Recognition of a loop-rich site on a RidA protein by a nanobody

A protein surface built mostly from loops poses a mixed chemical problem. Exposed backbone groups and polar side chains lie beside hydrophobic ones, and a partner must cover the latter while replacing the hydrogen bonds that the former make with water. The target here, a RidA family protein from Gammaproteobacteria, presents such a surface to a nanobody.

Target sequence: MSKEIIGETSLGLPFSPAVSAGGFIFLSGQMAFGSDNKLRDGDITIQTRQVLDNIKSILAGIGLGMDAIVKNTVWLTDVEDFPAFNQAYALYFPESPPARSTVRSDLMLSGARIEIEALAIKL

Starting nanobody sequence: QVQLAESGGGLVQAGGSLRLSCAASGRTFGAFNIGWFRQAPGKERDFVAGINAMNGIIYYADSVKGRFTITRDNYKNTLYLQMDSLKPEDTAVYYCKGLGFYYDSPENYEVWGQGTLVTVSS

This is the structural model for those sequences.
């Protein structure tokens, strides 16, 4: 078997929280859902931290840290958020940061300011 | 339109148990999250427990941790809430809620069930 589903929470959606294949871990894009299962109200700093903490939690569940991430794709709804996003983001990658794409785009959920899709490597 | 239907409420003595069910029917949809909320008399709706599909994480309100368990049966497309060690303070109407999208619409939806009453007598 070359493909393994990570995260067993299916809600009738055609995607998995993450998939392992070929030595890589492909994570679904994450938005800033908090511990009350709601999208966090807050500015880009609050939402960036929540998104990255969610990614960290997924990786921790399979024995990996944030240093396993090799690529992040970032969607921001507002270009004016870029400096504050960078400041919050940088704290999660203090050394050898992953490759990154950052683009302005609308997102599928109202109130979301950021979505991040991570690609990690099994170490 | 999607509909959520709760069942399993009723009257129970303090210390007892109940199991709530939430069944989805109707228009084809996907959910980013689904969960349970409750509204006690004279209070606002409060979060109880939920599942988020994007990260695979199950969340519980602090007031129910260790007593309530949320589970799901993918075959039956049904969400459950097992409520143990019930207290009079758990008396409320319990609602199932989903947040997601219909496959033929660009907008998100938020859908609530009709609610099921749980009464815990002291």
């Amino acid at each position: 078997m070359s493909k393994e589903i990570i995260g067993e929470t299916s809600l009738g959606l055609p995607f998995s929280p993450a998939v392992s294949a070929g030595g890589f871990i492909f994570l679904s894009g994450q938005m800033a859902f908090g511990s009350d299962n709601k999208l966090r109200d807050g500015d880009i700093t609050i939402q960036t931290r929540q998104v990255l903490d969610n990614i960290k939690s997924i990786l921790a569940g399979i024995g990996l840290g944030m240093d396993a991430i090799v690529k992040n794709t970032v969607w921001l709804t507002d270009v004016e958020d870029f400096p504050a996003f960078n400041q919050a983001y940088a704290l999660y990658f203090p050394e050898s940061p992953p490759a990154r794409s950052t683009v302005r785009s609308d997102l599928m959920l109202s109130g979301a300011r950021i979505e991040i899709e991570a690609l990690a490597i099994k170490l | 339109q999607v509909q959520l239907a709760e069942s399993g409420g009723g009257l129970v003595q303090a210390g007892g148990s109940l199991r709530l069910s939430c069944a989805a029917s109707g228009r084809t949809f996907g959910a980013f999250n689904i969960g349970w909320f409750r509204q006690a008399p004279g209070k606002e709706r409060d979060f109880v427990a939920g599942i988020n599909a994007m990260n695979g994480i199950i969340y519980y309100a602090d007031s129910v941790k260790g007593r309530f368990t949320i589970t799901r049966d993918n075959y039956k497309n049904t969400l459950y809430l097992q409520m143990d060690s019930l207290k009079p303070e758990d008396t409320a109407v319990y609602y199932c809620k989903g947040l997601g999208f219909y496959y033929d619409s660009p907008e998100n939806y938020e859908v609530w069930g009709q609610g099921t009453l749980v009464t815990v007598s002291s």

Nothing here is measured in a laboratory: both the structures and the effects of mutations are computed predictions. Residues are numbered sequentially along each chain, without an antibody numbering scheme. All mutations are in the binder, and each variant is compared with the parent sequence, meaning the best design so far.

At the outset, the binder's first recognition loop, CDR1, meets target Leu11 and Asn37. CDR2 lies along the target stretch from Gln30 to Asn37 and reaches a helix at target Ile58. CDR3 contacts target Gly12, Leu13 and the segment around Leu109.

The first variant changes Asn52 to Phe, which in silico looks like a large downgrade. In the parent, this CDR2 asparagine rests against target Phe33 and hydrogen-bonds to target Asn37. A phenyl ring cannot make that bond and needs more room. Either could explain the loss, although the variant cannot be placed reliably on the target.

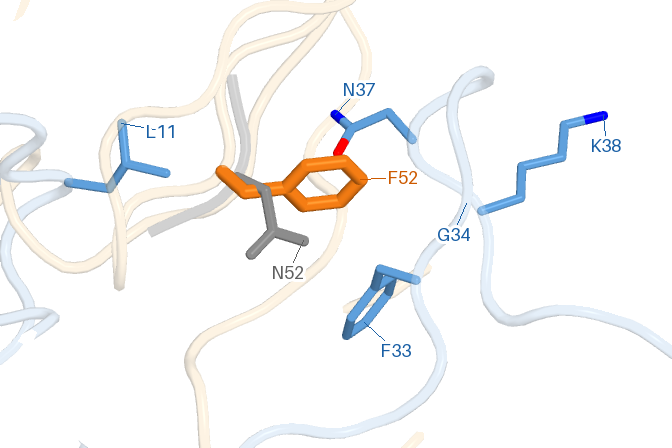
Asn52 to Phe, laid onto the parent's pose near target Phe33 and Asn37, with the old side chain gray, the new one orange and target residues blue. Each close-up shows one of several predicted models, with close polar atoms joined by dashes; the text counts only contacts that most of the models share.

With Gly30 to Ser, Ile34 to Tyr and Phe101 to Leu included, the binder is expected to underperform the parent sequence. Binder Ile34 and Phe101 originally cover target Leu11 and Leu13, respectively, while Gly30 skims the same loop. Reshaping these hydrophobic contacts may spoil their fit, but the new arrangement is uncertain and no single mutation can be blamed.

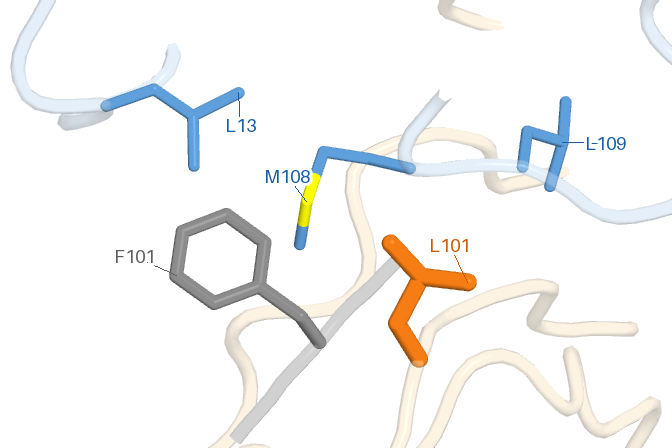
Phe101 to Leu, with target Leu13, Met108 and Leu109.

When Asn55 to Tyr, Tyr103 to Phe and Asn108 to Tyr are set against the parent sequence, the predicted advantage goes to the parent. There, binder Asn55 touches target Ile58, Tyr103 hydrogen-bonds to the backbone of target Gly12, and Asn108 to that of target Met108 and Ser110. The variant yields no dependable structure. Removing a hydroxyl and introducing bulky rings are both plausible costs.

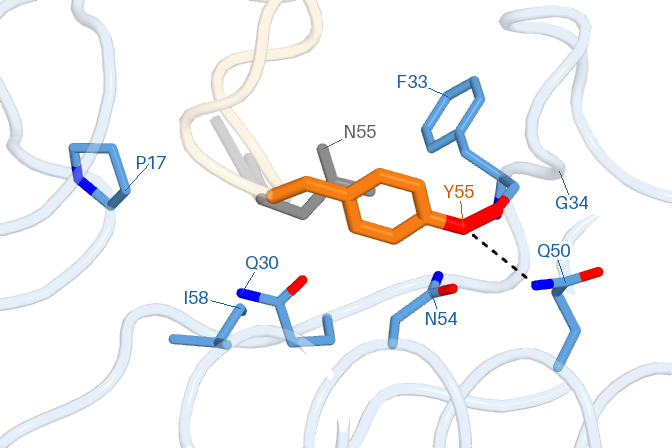
Asn55 to Tyr, with target Gln30, Phe33, Asn54 and Ile58.

On this target, Phe32 to Ser with Ala53 to Thr is a probable impairment in the model. Both original residues only graze target Leu13 and Phe15. Thr53 now settles against Leu13, but Ser32 keeps no lasting contact. The added packing may fail to repay the loss of an aromatic ring near a hydrophobic patch.

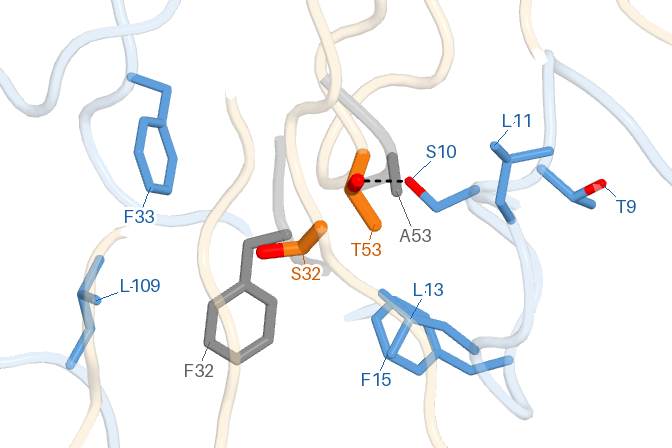
Ala53 to Thr and Phe32 to Ser, with target Leu13, Phe15, Phe33 and Leu109.

Provided Gly56 to Glu and Ile57 to Leu are present, the binder's hold is predicted to loosen greatly. In the parent, these CDR2 residues merely brush target Pro17 and Ser57, respectively, and the variant has no trustworthy placement, so contacts do not explain the result. One possibility is that the loop needs the backbone freedom of glycine.

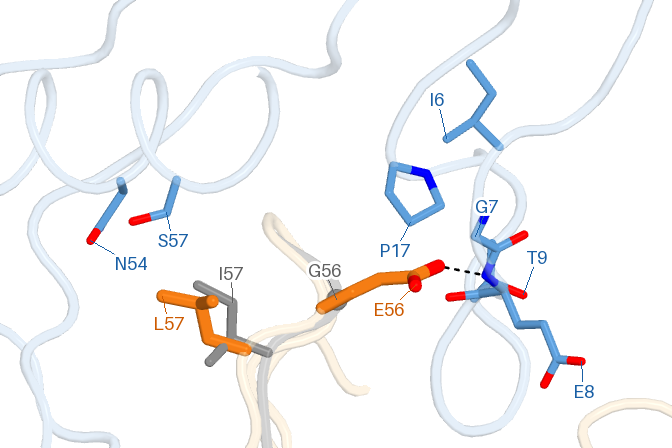
Gly56 to Glu and Ile57 to Leu, with target Glu8, Pro17, Asn54 and Ser57.

The computed verdict on Asn33 to Arg with Ile51 to Val is sharply reduced binding. Both parent residues hold target Asn37: binder Asn33 bonds to its backbone, and Ile51 bonds to it through the binder's own backbone. Valine retains that backbone group, so crowding by the long arginine is a tempting explanation, but the mutations are not separated and the variant's position is unresolved.

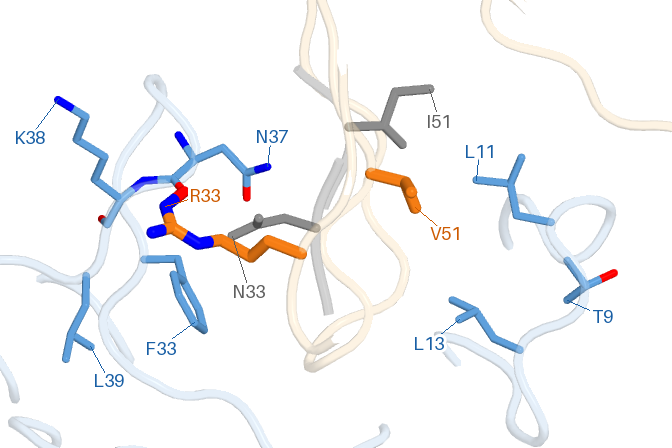
Asn33 to Arg and Ile51 to Val, with target Leu11, Phe33, Asn37 and Lys38.

Checked in silico, the combination of Phe32 to Ala, Asn33 to Gln and Asn55 to Lys looks like a downgrade. Gln33 adds a hydrogen bond to target Asn37, and Lys55 leaves target Ile58 to bond with target Asn54 and the backbone of target Phe33. However, Ala32 scarcely reaches target Leu13, binder Asn52 and Met54 lose their packing against target Phe33, and binder Tyr59 loses target Gly34. The new hydrogen bonds apparently do not compensate for the lost packing.

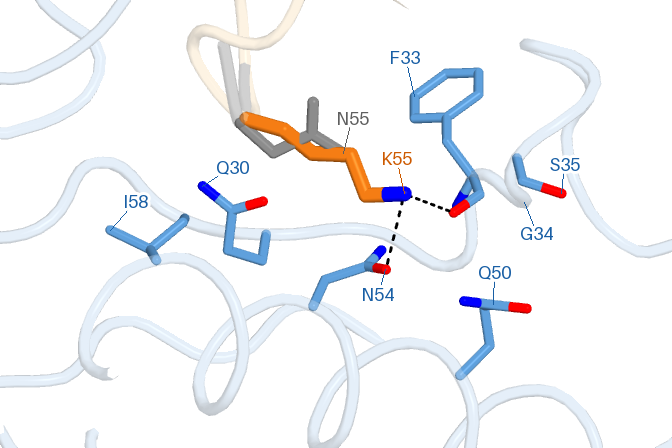
Asn55 to Lys, with target Phe33, Asn54 and Ile58.

As long as Asn55 to Ser is included, the binder is predicted to outbind the parent sequence. Serine keeps the contact with target Ile58, and nearby binder Ile57 gains one with target Asn54. The smaller side chain may let CDR2 settle closer to the helix. Ser55 is carried forward.

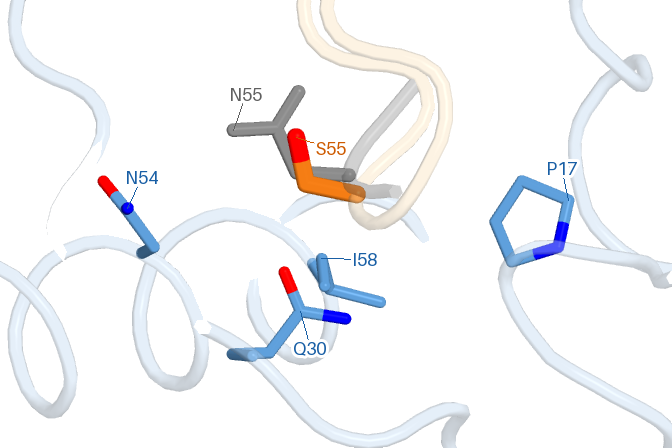
Asn55 to Ser, with target Pro17, Gln30, Asn54 and Ile58.

Comparing Gly30 to Ala, Phe32 to Leu and Ser55 to Gly with this new parent sequence gives a large predicted advantage to the parent. In it, Gly30 lies lightly on the target loop around Gly12, Phe32 now presses against target Phe33 and Leu109, and Ser55 meets target Ile58. The variant finds no well-defined placement. Lost aromatic surface and a more flexible CDR2 could each contribute.

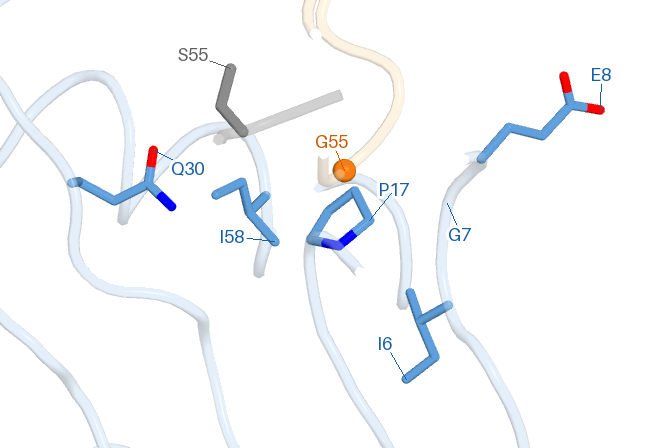
Ser55 to Gly, laid onto the parent's pose near target Pro17, Gln30 and Ile58.

Asn33 to Ser, Ala53 to Gly and Asn108 to Ser together are modelled as a probable improvement, although each smaller residue gives up contact. Ser33 keeps only the hydrogen bond to the backbone of target Asn37, Gly53 eases off target Ser10, and Ser108 loses the bonds to target Met108 and Ser110. Meanwhile, binder Phe32 gains packing against target Phe15, which suggests that trimming these side chains lets the ring seat better. All three mutations enter the parent sequence and share the credit.

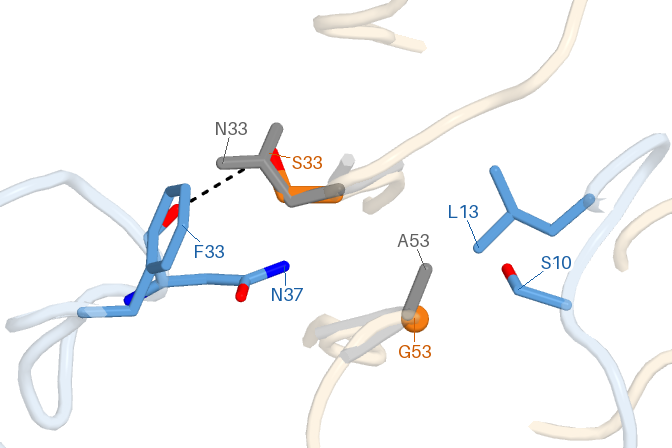
Ala53 to Gly and Asn33 to Ser, with target Ser10, Leu13, Phe33 and Asn37.

With Pro106 to Ser present, the binder's grip is expected to stay about the same. The CDR3 proline only skims target Met108, and serine makes no persistent contact, as befits a peripheral position. Binder Ile57 gains contact with target Ile58 without evident benefit, and Pro106 stays.

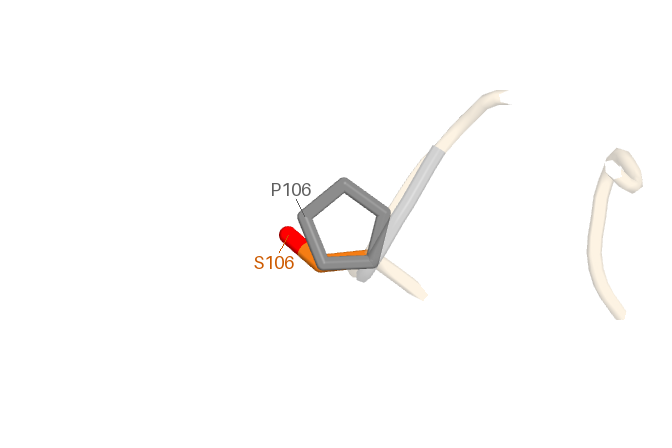
Pro106 to Ser, with no target residue close enough to be drawn.

The predicted verdict on Gly30 to Leu is reduced binding. Leucine lies against target Gly12, which glycine only grazes, and new contacts appear elsewhere, including binder Ser33 with target Phe33. Yet binder Phe32, Met54 and Tyr59 lose their packing against target Leu109, Phe15 and Asn37, respectively. Bulk at this edge may shift the binder away from more valuable contacts.

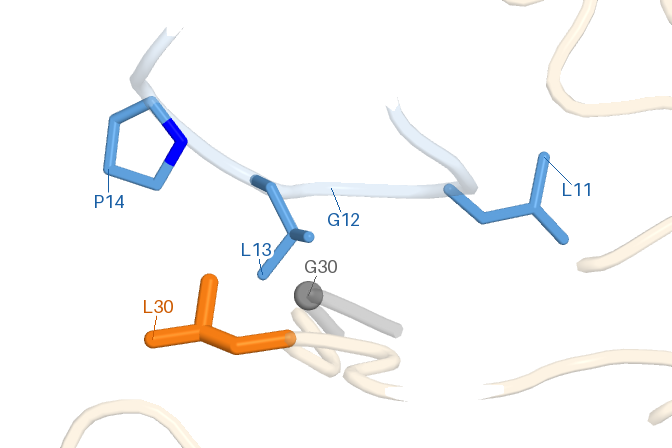
Gly30 to Leu, with target Leu11, Gly12, Leu13 and Pro14.

Examined in silico, Ile51 to Leu with Tyr109 to Glu looks like an upgrade. Leu51 keeps the backbone hydrogen bond to target Asn37 and also reaches target Glu8 and Ser10. Binder Ile58 gains contact with the same glutamate, and framework Arg72 gains a hydrogen bond to target Thr9. Binder position 109 has no stable contact before or after, so leucine's different branching is the likelier cause, though it is not tested alone. Both mutations are carried forward.

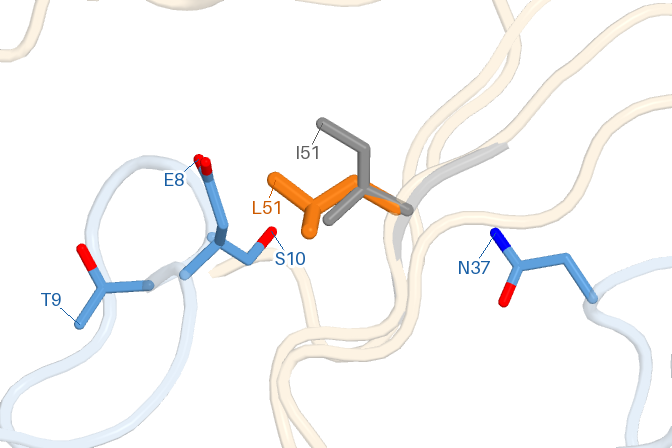
Ile51 to Leu, with target Glu8, Thr9, Ser10 and Asn37.

As long as it carries Tyr59 to Ser, the binder is expected to fall short of the parent sequence. The tyrosine spans target Gly34, Ser35 and Asn37, whereas serine reaches only Ser35. Binder Ser33 gains contacts, but Asn52 loses its bond to target Asn37, and binder Met54 and Ile58 lose packing against target Gln30 and Glu8. The broad ring seems to steady much of CDR2.

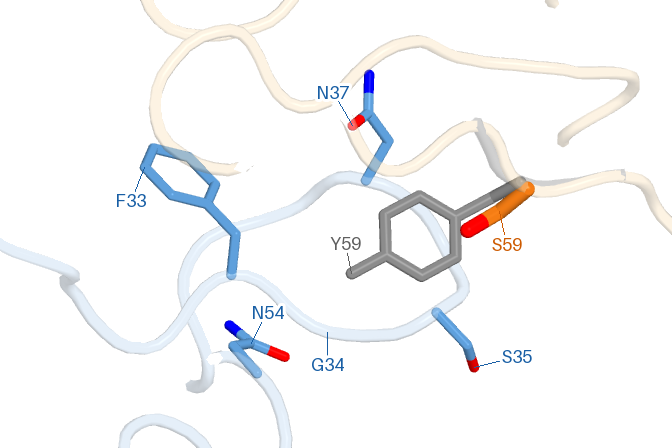
Tyr59 to Ser, with target Gly34, Ser35 and Asn37.

For Phe32 to Leu, Ser55 to Pro and Ser108 to Asn against the parent sequence, the computed advantage lies heavily with the parent. Phe32 bridges target Leu13, Phe15 and Leu109, while Leu32 retains only Phe15. Pro55 adds target Asn54 to its contacts and Asn108 closes on target Leu109, among other gains. However, binder Asn52 loses its bond to target Asn37, and Met54 and Tyr59 lose packing against target Gln30 and Asn37. The missing ring, the rigid proline or both may be responsible.

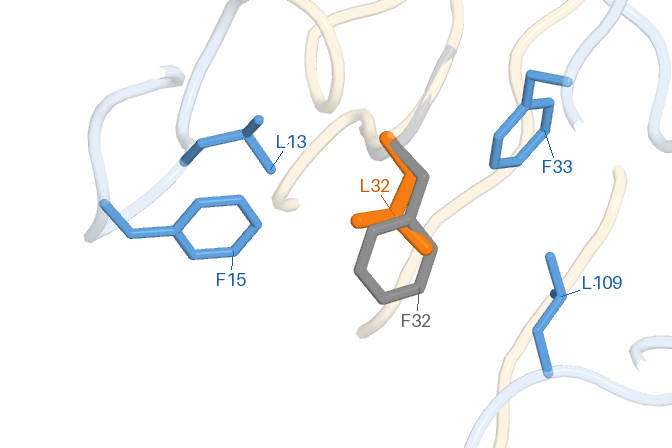
Phe32 to Leu, with target Leu13, Phe15, Phe33 and Leu109.

Phe29 to Trp on this target is, by prediction, a probable wash. Either ring makes only glancing contact with target Leu11 and Gly12, so the extra aromatic surface appears to go unused. Binder Met54 and Arg72 lose packing against target Gln30 and Glu8 at no evident cost. Phe29 is retained.

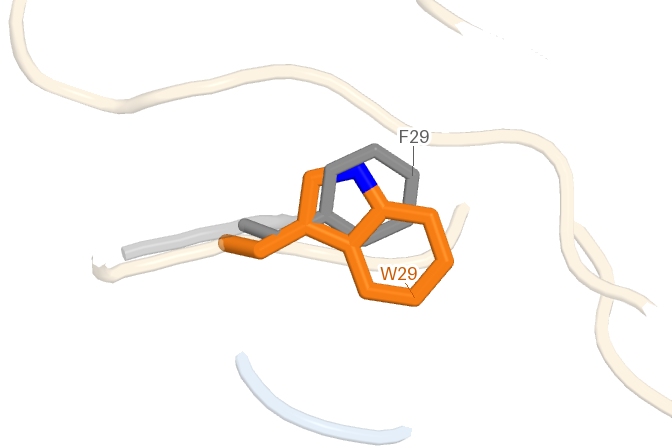
Phe29 to Trp, with no target residue close enough to be drawn.

The best design overall carries Asn33 to Ser, Ile51 to Leu, Ala53 to Gly, Asn55 to Ser, Asn108 to Ser and Tyr109 to Glu. It is predicted to bind far better than the starting nanobody, and its interface is modelled with confidence.

Final nanobody sequence: QVQLAESGGGLVQAGGSLRLSCAASGRTFGAFSIGWFRQAPGKERDFVAGLNGMSGIIYYADSVKGRFTITRDNYKNTLYLQMDSLKPEDTAVYYCKGLGFYYDSPESEEVWGQGTLVTVSS

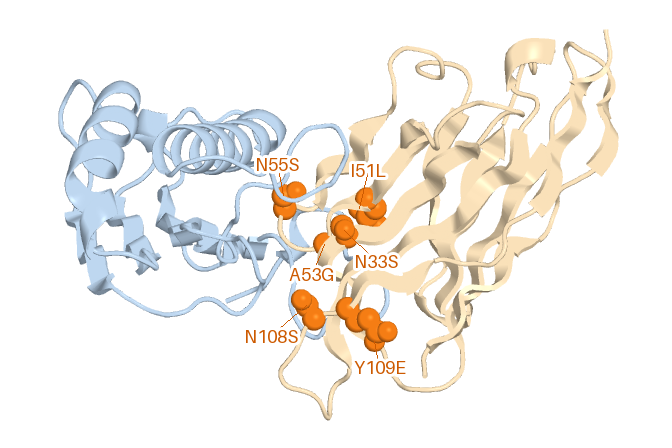
The whole final complex, with the target pale blue, the binder pale orange and side chains that differ from the start as orange spheres.

The predictions favor a binder whose CDR2 fits the target loop from Gln30 to Asn37, using a compact hydrogen-bonding amide at position 52, the flexible hydrophobic chain of Met54 and a broad aromatic ring at 59. They also favor phenylalanine at binder position 32, among target Leu13, Phe15 and Leu109. Every variant replacing it fares worse, though always alongside other mutations. Binder Ala31, Ile34, Phe101 and Tyr103 hold the target stretch from Ser10 to Pro14, while Leu51, Ile58 and Arg72 gather around target Glu8, with the arginine forming a salt bridge.

Around these anchors, the predictions favor small residues: serine at binder position 55, glycine at 30 and, as a group, Ser33, Gly53 and Ser108. They disfavor bulk at 30 or 52, loss of the ring at 59 and the pairing of Glu56 with Leu57, and they are indifferent to the mutations tried at 29 and 106. Above all, they argue against gaining new contacts at the expense of the existing fit around target Phe33 and Asn37.